# Designing a minibinder for the BTB domain of Kelch-like protein 10

## The tryptophan loop and its surroundings

The most distinctive feature of this site is a tryptophan in a loop of the target, a broad aromatic surface for a binder to cover. The target is the BTB domain of human Kelch-like protein 10. Nobody has measured binding here: the structures and the outcomes alike come from a structure prediction model.

Target sequence: CDVVIKVNGFEFSAHKNILCSCSSYFRALFTSGWNNTEKKVYNIPGISPDMMKLIIEYAYTRTVPITP

Starting binder, a 93-residue minibinder: NHLLLMAPGLSKKQKKLVVILELYLLAITLETIKRAKKALKKAKKKKDKKKVKKIKKIIKRFKKVARTDIRDIKKYFKDDEVMKILKEIERQL

Backbone model:
């Protein structure tokens, strides 16, 4: 893994290329010059850890669980 | 831009969940813009012209991401109430 996504103290290790392939947000985050391109840790406000986990899991699997 | 989050073979119910995830991606994009606008005000007060130019470019780029996300959500989700909310967000960008 080459990136750590932090949300409210929870950490998710991931691969930048996988997140970028699934999301324009992550592509902009990693390439915008807002942060150093060598930066590995990104703190993302405004989302629950459960929702970030689902976004990351979808990026890797291209599926979502069917509730209950 | 990649047409994100909608993999082939998903059920109708799964597609709705993916659109919900896209709404959350829009939400964090808007929060990023909000925080960048606050940083812009601070950079202007410090008269840091180099940082002001950098932050303005960042805001512009994330606004483009937000508009793309809105367009993609509209493509897959045609609820009248959601469409009204998205149009208002788009107007405020």
């Amino acid at each position: 893994c080459d990136v750590v996504i932090k949300v409210n103290g929870f950490e998710f290790s991931a691969h930048k290329n996988i997140l970028c392939s699934c999301s324009s947000y992550f592509r902009a985050l990693f390439t915008s010059g807002w942060n150093n391109t060598e930066k590995k840790v990104y703190n993302i406000p405004g989302i629950s850890p459960d929702m970030m986990k689902l976004i990351i899991e979808y990026a890797y699997t291209r599926t979502v669980p069917i509730t209950p | 831009n990649h047409l994100l989050l909608m993999a082939p073979g998903l059920s109708k119910k799964q597609k709705k969940l993916v659109v919900i995830l896209e709404l959350y991606l829009l939400a964090i994009t808007l929060e990023t813009i909000k925080r960048a606008k606050k940083a812009l005000k601070k950079a202007k007060k410090k008269k840091d012209k180099k940082k002001v130019k950098k932050i303005k470019k960042i805001i512009k780029r994330f606004k483009k991401v937000a508009r793309t996300d809105i367009r993609d959500i509209k493509k897959y989700f045609k609820d009248d109430e959601v469409m009204k909310i998205l149009k208002e967000i788009e107007r405020q960008l």

The tryptophan is the target's Trp34. In the starting model, the binder's Ala36 on helix 1 and Ile55 and Ile58 on helix 2 rest against it. Nearby, target Tyr25 meets binder Ile28, Phe62 and Val65. Further along, target Leu54, Ile55 and Tyr58 form a greasy patch under helix 1, and the binder's first loop runs past target Cys22 and Tyr58. Each candidate below changes one or two binder residues of the template, the best design so far.

## The first loop and helix 1

Does the candidate with Leu5 to Ile and Leu10 to Tyr still hold onto the target as well as before? No, it is predicted to hold on less well. Both residues sit in the first loop. Ile5 keeps its backbone hydrogen bond to target Tyr58, and Tyr10 gains a side-chain hydrogen bond to the backbone of Arg62. Meanwhile Gln14 loses its hydrogen bonds to Thr63 and Val64, perhaps because the bulkier Tyr10 disturbs that corner. The template stays as it was.

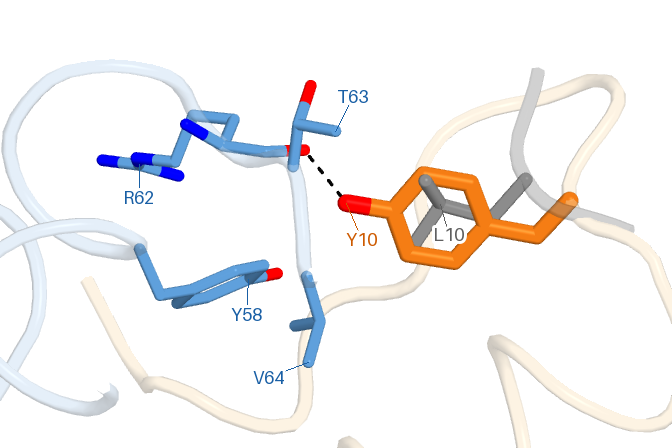
Leu10 to Tyr, with the old side chain in gray, the new one in orange and the target's Tyr58, Arg62, Thr63 and Val64 in blue. In every panel, a dashed line is a polar contact in that particular model; only those that persist from model to model count as bonds in the text.

Does changing Leu25 to Trp and Thr29 to Phe undermine what the template already does well against the target? Yes, the model predicts a large loss. On helix 1, Leu25 packs on target Ile55, while Thr29 has only slight contact with Tyr25. Trp25 touches more, adding Ser23, Tyr25 and Phe26, and Phe29 now packs on Tyr25. Yet the binder shifts on the target, so two large rings may be more than this space accepts. The template is kept.

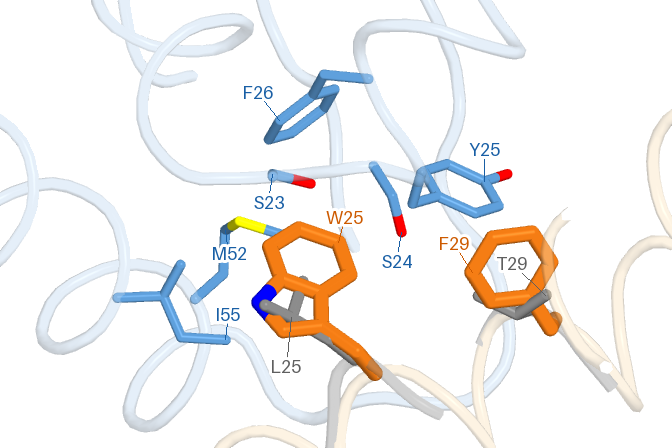
Leu25 to Trp and Thr29 to Phe beside the target's Ser23, Ser24, Tyr25, Phe26, Met52 and Ile55.

Would His2 to Asn in the loop, together with Thr32 to Asp on helix 1, likely compromise the binder's hold? Unlikely; the predicted hold improves. His2 has little contact, whereas Asn2 pairs backbone to backbone with target Cys22, and neighboring Asn1 does the same with Ser24. Asp32 hydrogen-bonds to Tyr25 and packs on Trp34, where Thr32 does little. A short acidic side chain plausibly suits the tyrosine's hydroxyl, but the pair shares the credit. This candidate becomes the template.

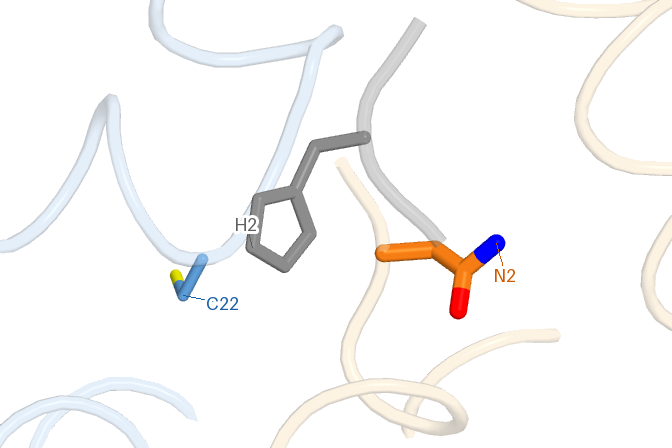
His2 to Asn near the target's Cys22, with the old binder laid onto the new pose.

Evaluate Asn2 to Gly: better binder, worse binder, or equivalent? Worse binder, by prediction. Gly2 loses the backbone pairing with target Cys22, and the pairings of Asn1 with Ser24 and Leu3 with Cys22 go too. Leu5 and Ala7 pick up backbone hydrogen bonds to Tyr58 instead, which does not make up the difference. Glycine's flexibility may leave the loop less settled. Asn2 stays in the template.

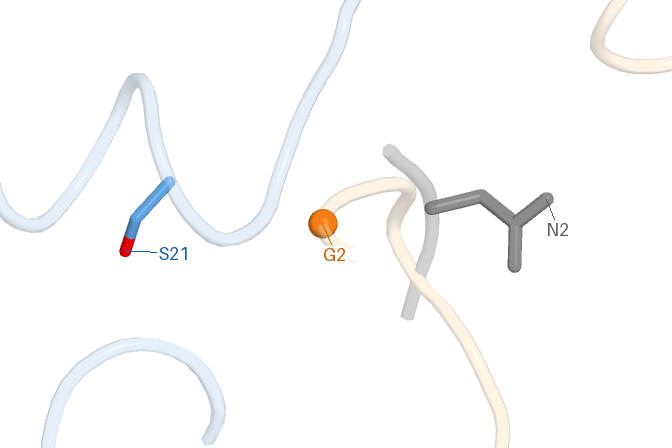
Asn2 to Gly near the target's Ser21, with the old binder laid onto the new pose.

Does the Leu17 to Phe candidate still hold onto the target as well as before? Yes, and the prediction is for an even better hold. Leu17, near the start of helix 1, packs only on target Val64. Phe17 covers Leu54, Val64, Pro65 and Ile66, and Gln14 moves its side-chain hydrogen bond to the backbone of Ile66. The larger aromatic ring probably fills this greasy surface more fully. Phe17 joins the template.

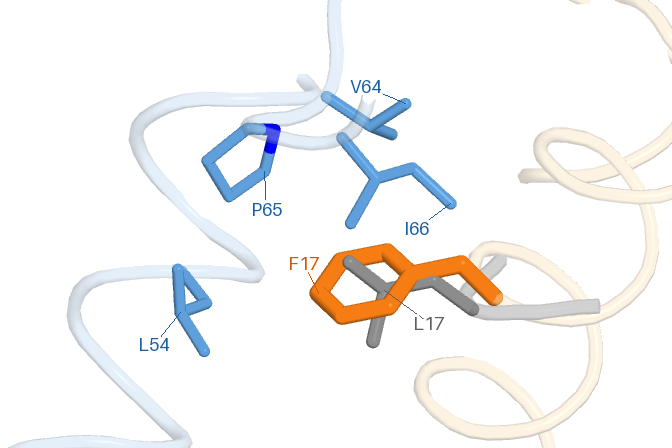
Leu17 to Phe against the target's Leu54, Val64, Pro65 and Ile66.

## Helix 2 and the middle of helix 1

Does Arg61 to Tyr undermine what the template already does well? No, it keeps pace in the prediction. Arg61, on helix 2, packs on target Ala28 and hydrogen-bonds to Thr31, but its positive charge lies close to that of target Arg27. Tyr61 keeps both favorable contacts, adds Ser32 and removes the like charge. Against that, Asp32 loses its hydrogen bond to Trp34, so gains and losses may roughly cancel. The template keeps Arg61.

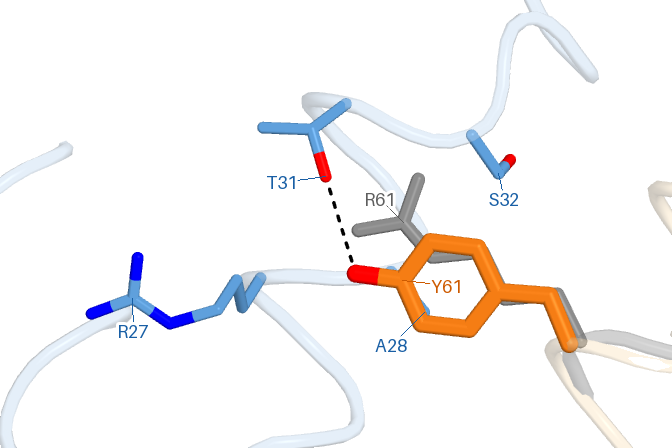
Arg61 to Tyr near the target's Arg27, Ala28, Thr31 and Ser32.

Would Leu25 to Ala likely compromise the hold of the binder on the target? Yes, and the predicted loss is large. Leu25 packs on target Phe26 and Ile55. The much smaller Ala25 reaches neither, touching Ser24 and Tyr25 instead, and the whole binder settles in a different pose. Losing greasy bulk here probably removes an anchor. Leu25 remains.

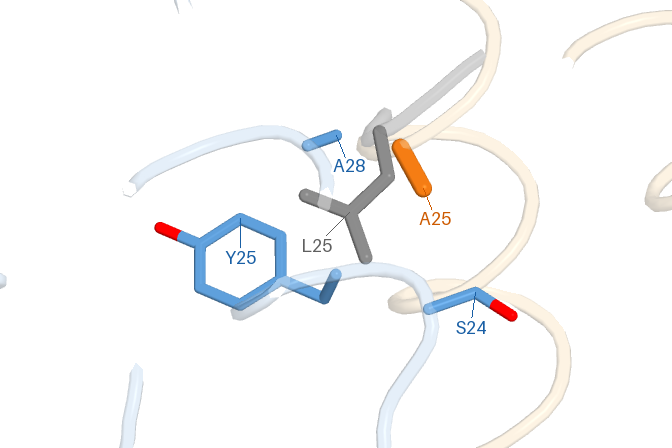
Leu25 to Ala near the target's Ser24, Tyr25 and Ala28, with the old binder laid onto the new pose.

Evaluate Ala36 to Trp with Val65 to Gln: better binder, worse binder, or equivalent? Worse binder, the model predicts. Ala36 on helix 1 packs on target Trp34, but Trp36 finds no lasting contact at all. On helix 2, Val65 packs on Ser24 and Tyr25, and Gln65 keeps only Ser24. A polar side chain is probably a poorer partner for the tyrosine ring, though the two changes cannot be separated here. The template is unchanged.

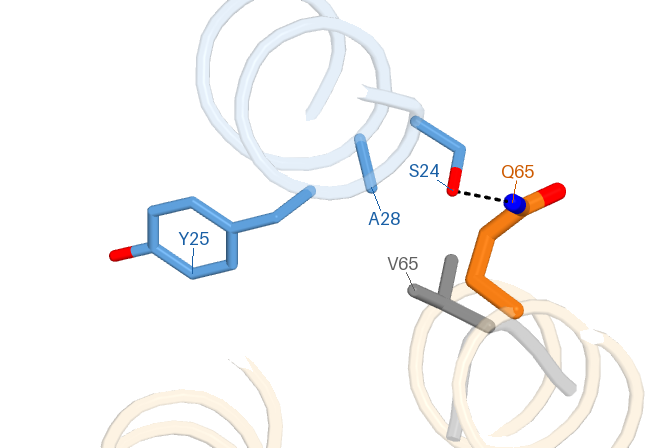
Val65 to Gln near the target's Ser24, Tyr25 and Ala28.

## Where the loop meets both helices

Does the candidate with Leu3 to Lys and Val18 to Ala still hold onto the target as well as before? No, it is predicted to hold on far less well. Leu3, in the loop, packs on target Cys22 and Tyr58 and makes backbone hydrogen bonds to both; Lys3 keeps none of this. Val18, on helix 1, packs on Tyr58, and Ala18 does not. A charged chain for a greasy one and a smaller chain for a larger one may both hurt, in unknown proportion. Neither change is kept.

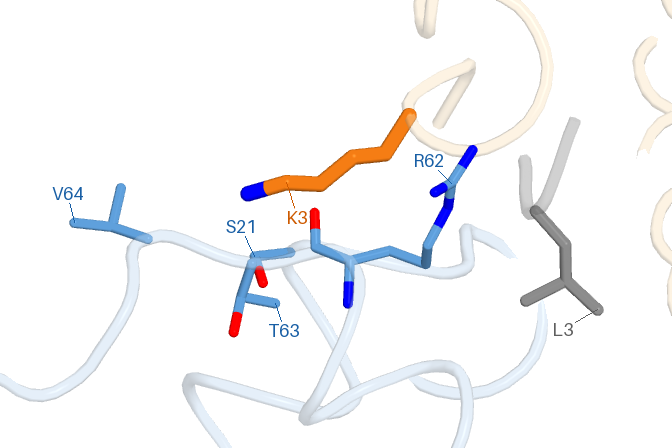
Leu3 to Lys near the target's Ser21, Arg62, Thr63 and Val64, with the old binder laid onto the new pose.

Does Val65 to Tyr undermine what the template already does well? Yes, the predicted hold weakens. Yet Tyr65 still packs on target Ser24 and Tyr25, just as Val65 does. The losses lie elsewhere: Met6 leaves Ala59, Glu31 leaves Pro45, and Asp32 drops its hydrogen bond to Trp34. Crowding by the larger ring is one possible cause, but the contacts do not settle it. Val65 stays.

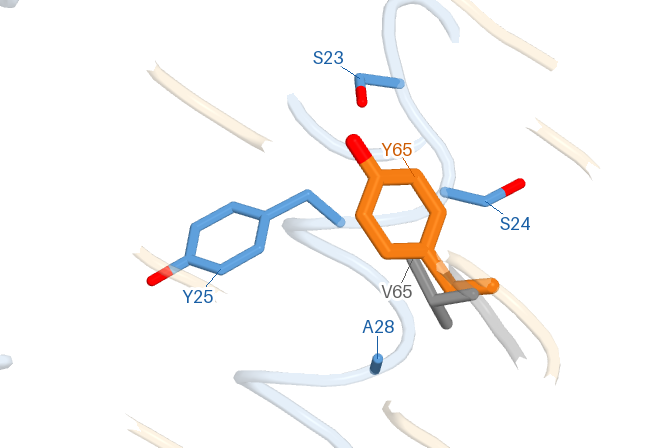
Val65 to Tyr near the target's Ser23, Ser24, Tyr25 and Ala28.

Would Ala36 to Met likely compromise the binder's hold? Unlikely; the predicted hold stays about the same. Met36 packs on target Trp34 as Ala36 does. Lys54 gains a side-chain hydrogen bond to the backbone of Gly33, while Asp32 loses its contacts with Trp34. The longer, flexible chain seems to be tolerated here without paying its way. The template keeps Ala36.

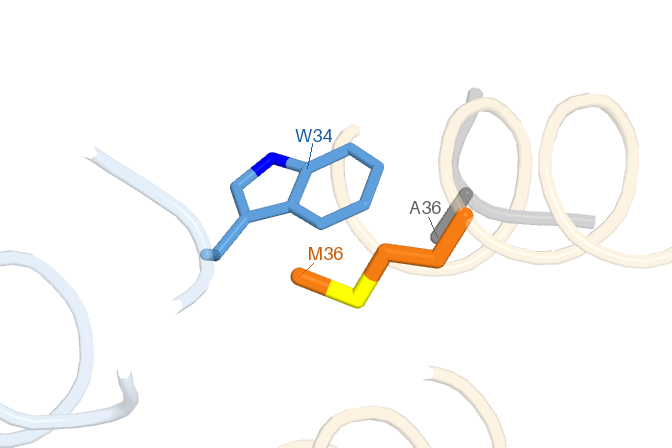
Ala36 to Met against the target's Trp34.

Evaluate Leu3 to Pro with Asp32 to Asn: better binder, worse binder, or equivalent? Worse binder, in the model's view. Pro3 loses every steady contact Leu3 has with target Cys22 and Tyr58, and Asn1 loses its bonds to Ser21 and Ser24. Asn32 still hydrogen-bonds to Tyr25 but no longer reaches Trp34. Proline's ring limits backbone hydrogen bonding, a likely handicap in a loop that relies on it, though Asn32 may share the blame. The template stands.

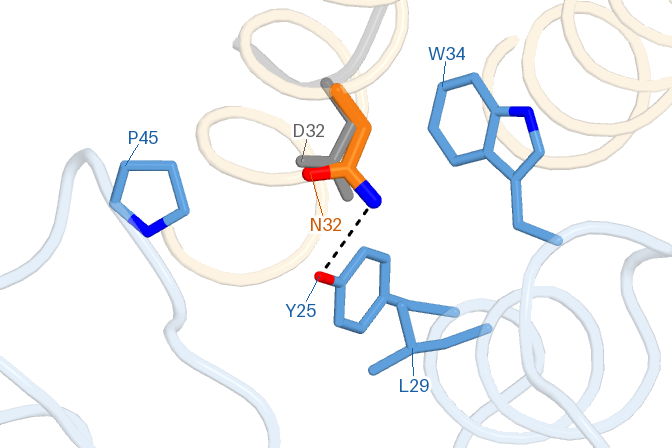
Asp32 to Asn near the target's Tyr25, Leu29, Trp34 and Pro45.

Does the candidate with Ala7 to Gly and Ile28 to Phe still hold onto the target as well as before? No, the predicted hold is far weaker. Ala7 has only light contact with target Tyr58 and Arg62, and Gly7 has none that lasts. On helix 1, Phe28 keeps Tyr25, Ile44 and Ile47 and adds Met52 and Ile55. More contact, then, and a much poorer prediction: the contacts do not explain it, beyond Asp32 losing Trp34. Both changes are dropped.

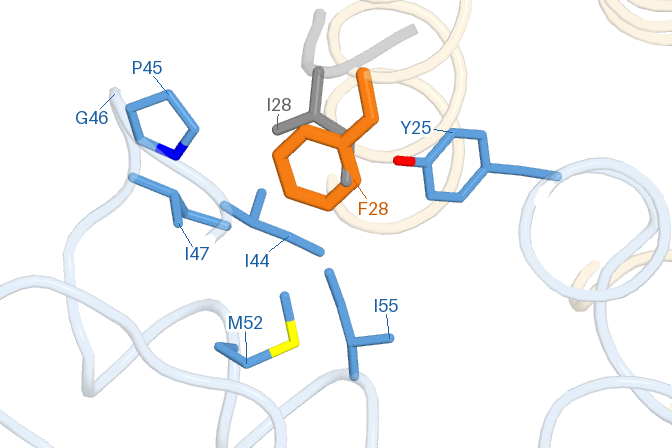
Ile28 to Phe near the target's Tyr25, Ile44, Pro45, Gly46, Ile47, Met52 and Ile55.

## From the first residues to Arg61

Does Leu3 to Phe undermine what the template already does well? No, it is predicted to keep pace. Phe3 retains the packing and backbone hydrogen bonds to target Cys22 and Tyr58, and its larger ring also reaches Ile55 and Ala59. Asn1, however, loses its backbone bonds with Ser24, which may offset the gain. Leu3 is retained.

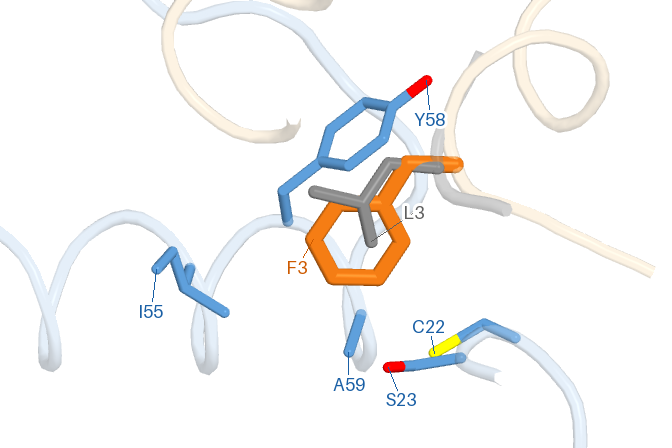
Leu3 to Phe near the target's Cys22, Ser23, Ile55, Tyr58 and Ala59.

Would Asn1 to His with Thr29 to Trp likely compromise the hold of the binder on the target? Yes, with a large predicted loss. Asn1 hydrogen-bonds to target Cys20, Ser21 and Ser24, while His1 merely comes near Arg27. Trp29 packs on Tyr25 and Ala28, but Leu3 loses its bonds to Cys22 and Tyr58. The bulk of Trp29 may push the binder out of place, though His1 could be as much at fault. The template is untouched.

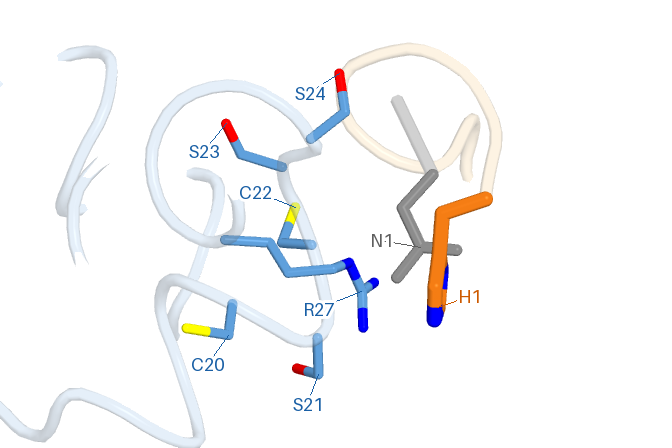
Asn1 to His near the target's Cys20, Ser21, Cys22, Ser23, Ser24 and Arg27.

Evaluate Leu25 to Tyr with Ile28 to Val: better binder, worse binder, or equivalent? Far worse binder, by prediction. Tyr25 keeps target Phe26 and Ile55 and adds Ser23 and Tyr25, and Val28 holds the same three residues as Ile28. The damage shows in the loop, where Asn1 and Leu3 lose bonds to Ser21, Ser24 and Cys22. A bulkier, more polar residue at 25 may be the cause, but the pairing leaves that open. Neither change is kept.

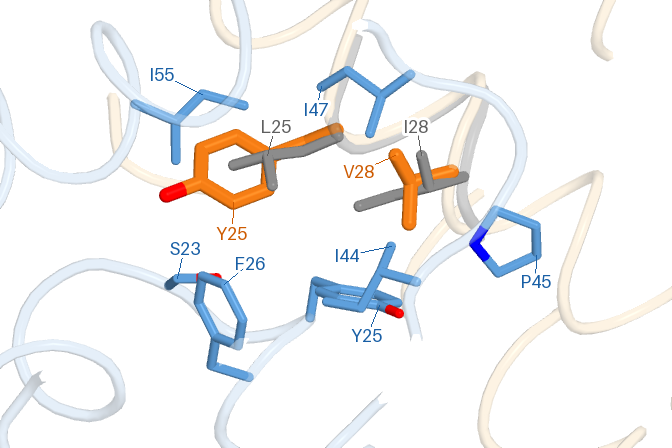
Leu25 to Tyr and Ile28 to Val near the target's Ser23, Tyr25, Phe26, Ile44, Pro45, Ile47 and Ile55.

Does the Leu10 to Met candidate still hold onto the target as well as before? Yes, just as well, according to the prediction. Leu10 scarcely meets target Tyr58, whereas Met10 packs on both Tyr58 and Val64. The swap of one greasy chain for another of similar size probably matters little at this lightly used spot. Leu10 stays.

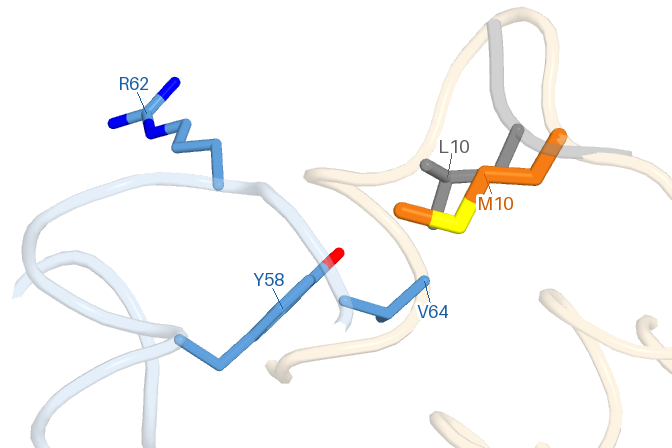
Leu10 to Met near the target's Tyr58, Arg62 and Val64.

Does Ala39 to Ile undermine what the template already does well? No, it keeps pace in the model. Ala39, on helix 1, packs on target Trp34, and so does Ile39. Arg35 gives up its packing on Trp34 and Asp32 its hydrogen bond there, so the added greasy bulk may simply trade places with them. Ala39 is kept.

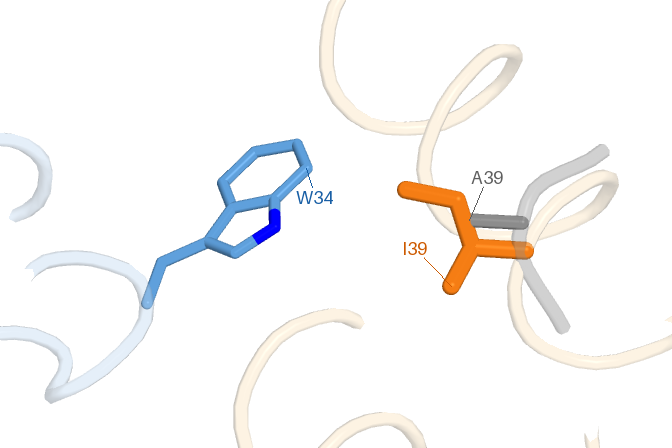
Ala39 to Ile against the target's Trp34.

Would Arg61 to Trp likely compromise the binder's hold? Unlikely; the predicted hold stays about the same. Trp61 packs on target Ala28 and Thr31 but gives up the hydrogen bond to Thr31. It also removes the positive charge beside target Arg27, which may balance the loss. Arg61 remains in the template.

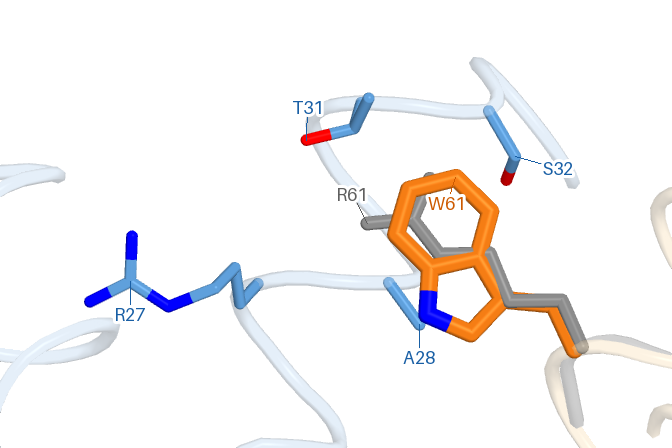
Arg61 to Trp near the target's Arg27, Ala28, Thr31 and Ser32.

## The assembled interface

The best design is therefore the start with His2 to Asn, Thr32 to Asp and Leu17 to Phe. It is predicted to be far better than the start, and the model is confident of its interface.

Final binder: NNLLLMAPGLSKKQKKFVVILELYLLAITLEDIKRAKKALKKAKKKKDKKKVKKIKKIIKRFKKVARTDIRDIKKYFKDDEVMKILKEIERQL

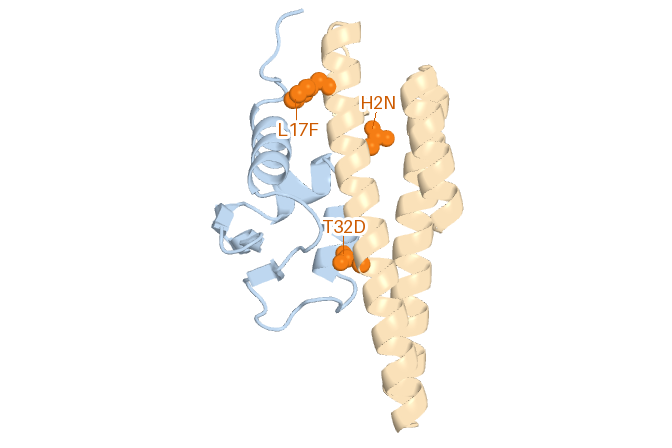
The whole final complex, target in pale blue and binder in pale orange, with the side chains that differ from the start as orange spheres.

## What this target wants from a binder

The predictions favor a greasy helix 1 with carefully sized side chains. Position 17 prefers Phe to Leu, over target Leu54, Val64, Pro65 and Ile66. Position 25 favors Leu: Ala alone is far worse, and Trp and Tyr appear only in far worse pairs. Position 28 is best left as Ile, though Phe and Val were each tested only alongside another change. Large aromatics at position 29 also appear only in far worse pairs, so they are a risk rather than a proven fault.

In the first loop, the predictions favor backbone pairing with target Cys22 and Ser24. Asn2 does better than Gly2, and position 3 accepts Leu or Phe, while Lys and Pro there came in losing pairs. Asn1 looks worth keeping, with the same caution.

Around Trp34, small or medium greasy residues serve at positions 36 and 39, and Asp32 adds polar contacts, though its own share of the gain is unproven. On helix 2, Val65 is favored over Tyr and probably over Gln, while position 61 tolerates Arg, Tyr or Trp. Above all, avoid judging a change by added contact alone: several larger side chains touch more of the target and are still predicted to bind worse.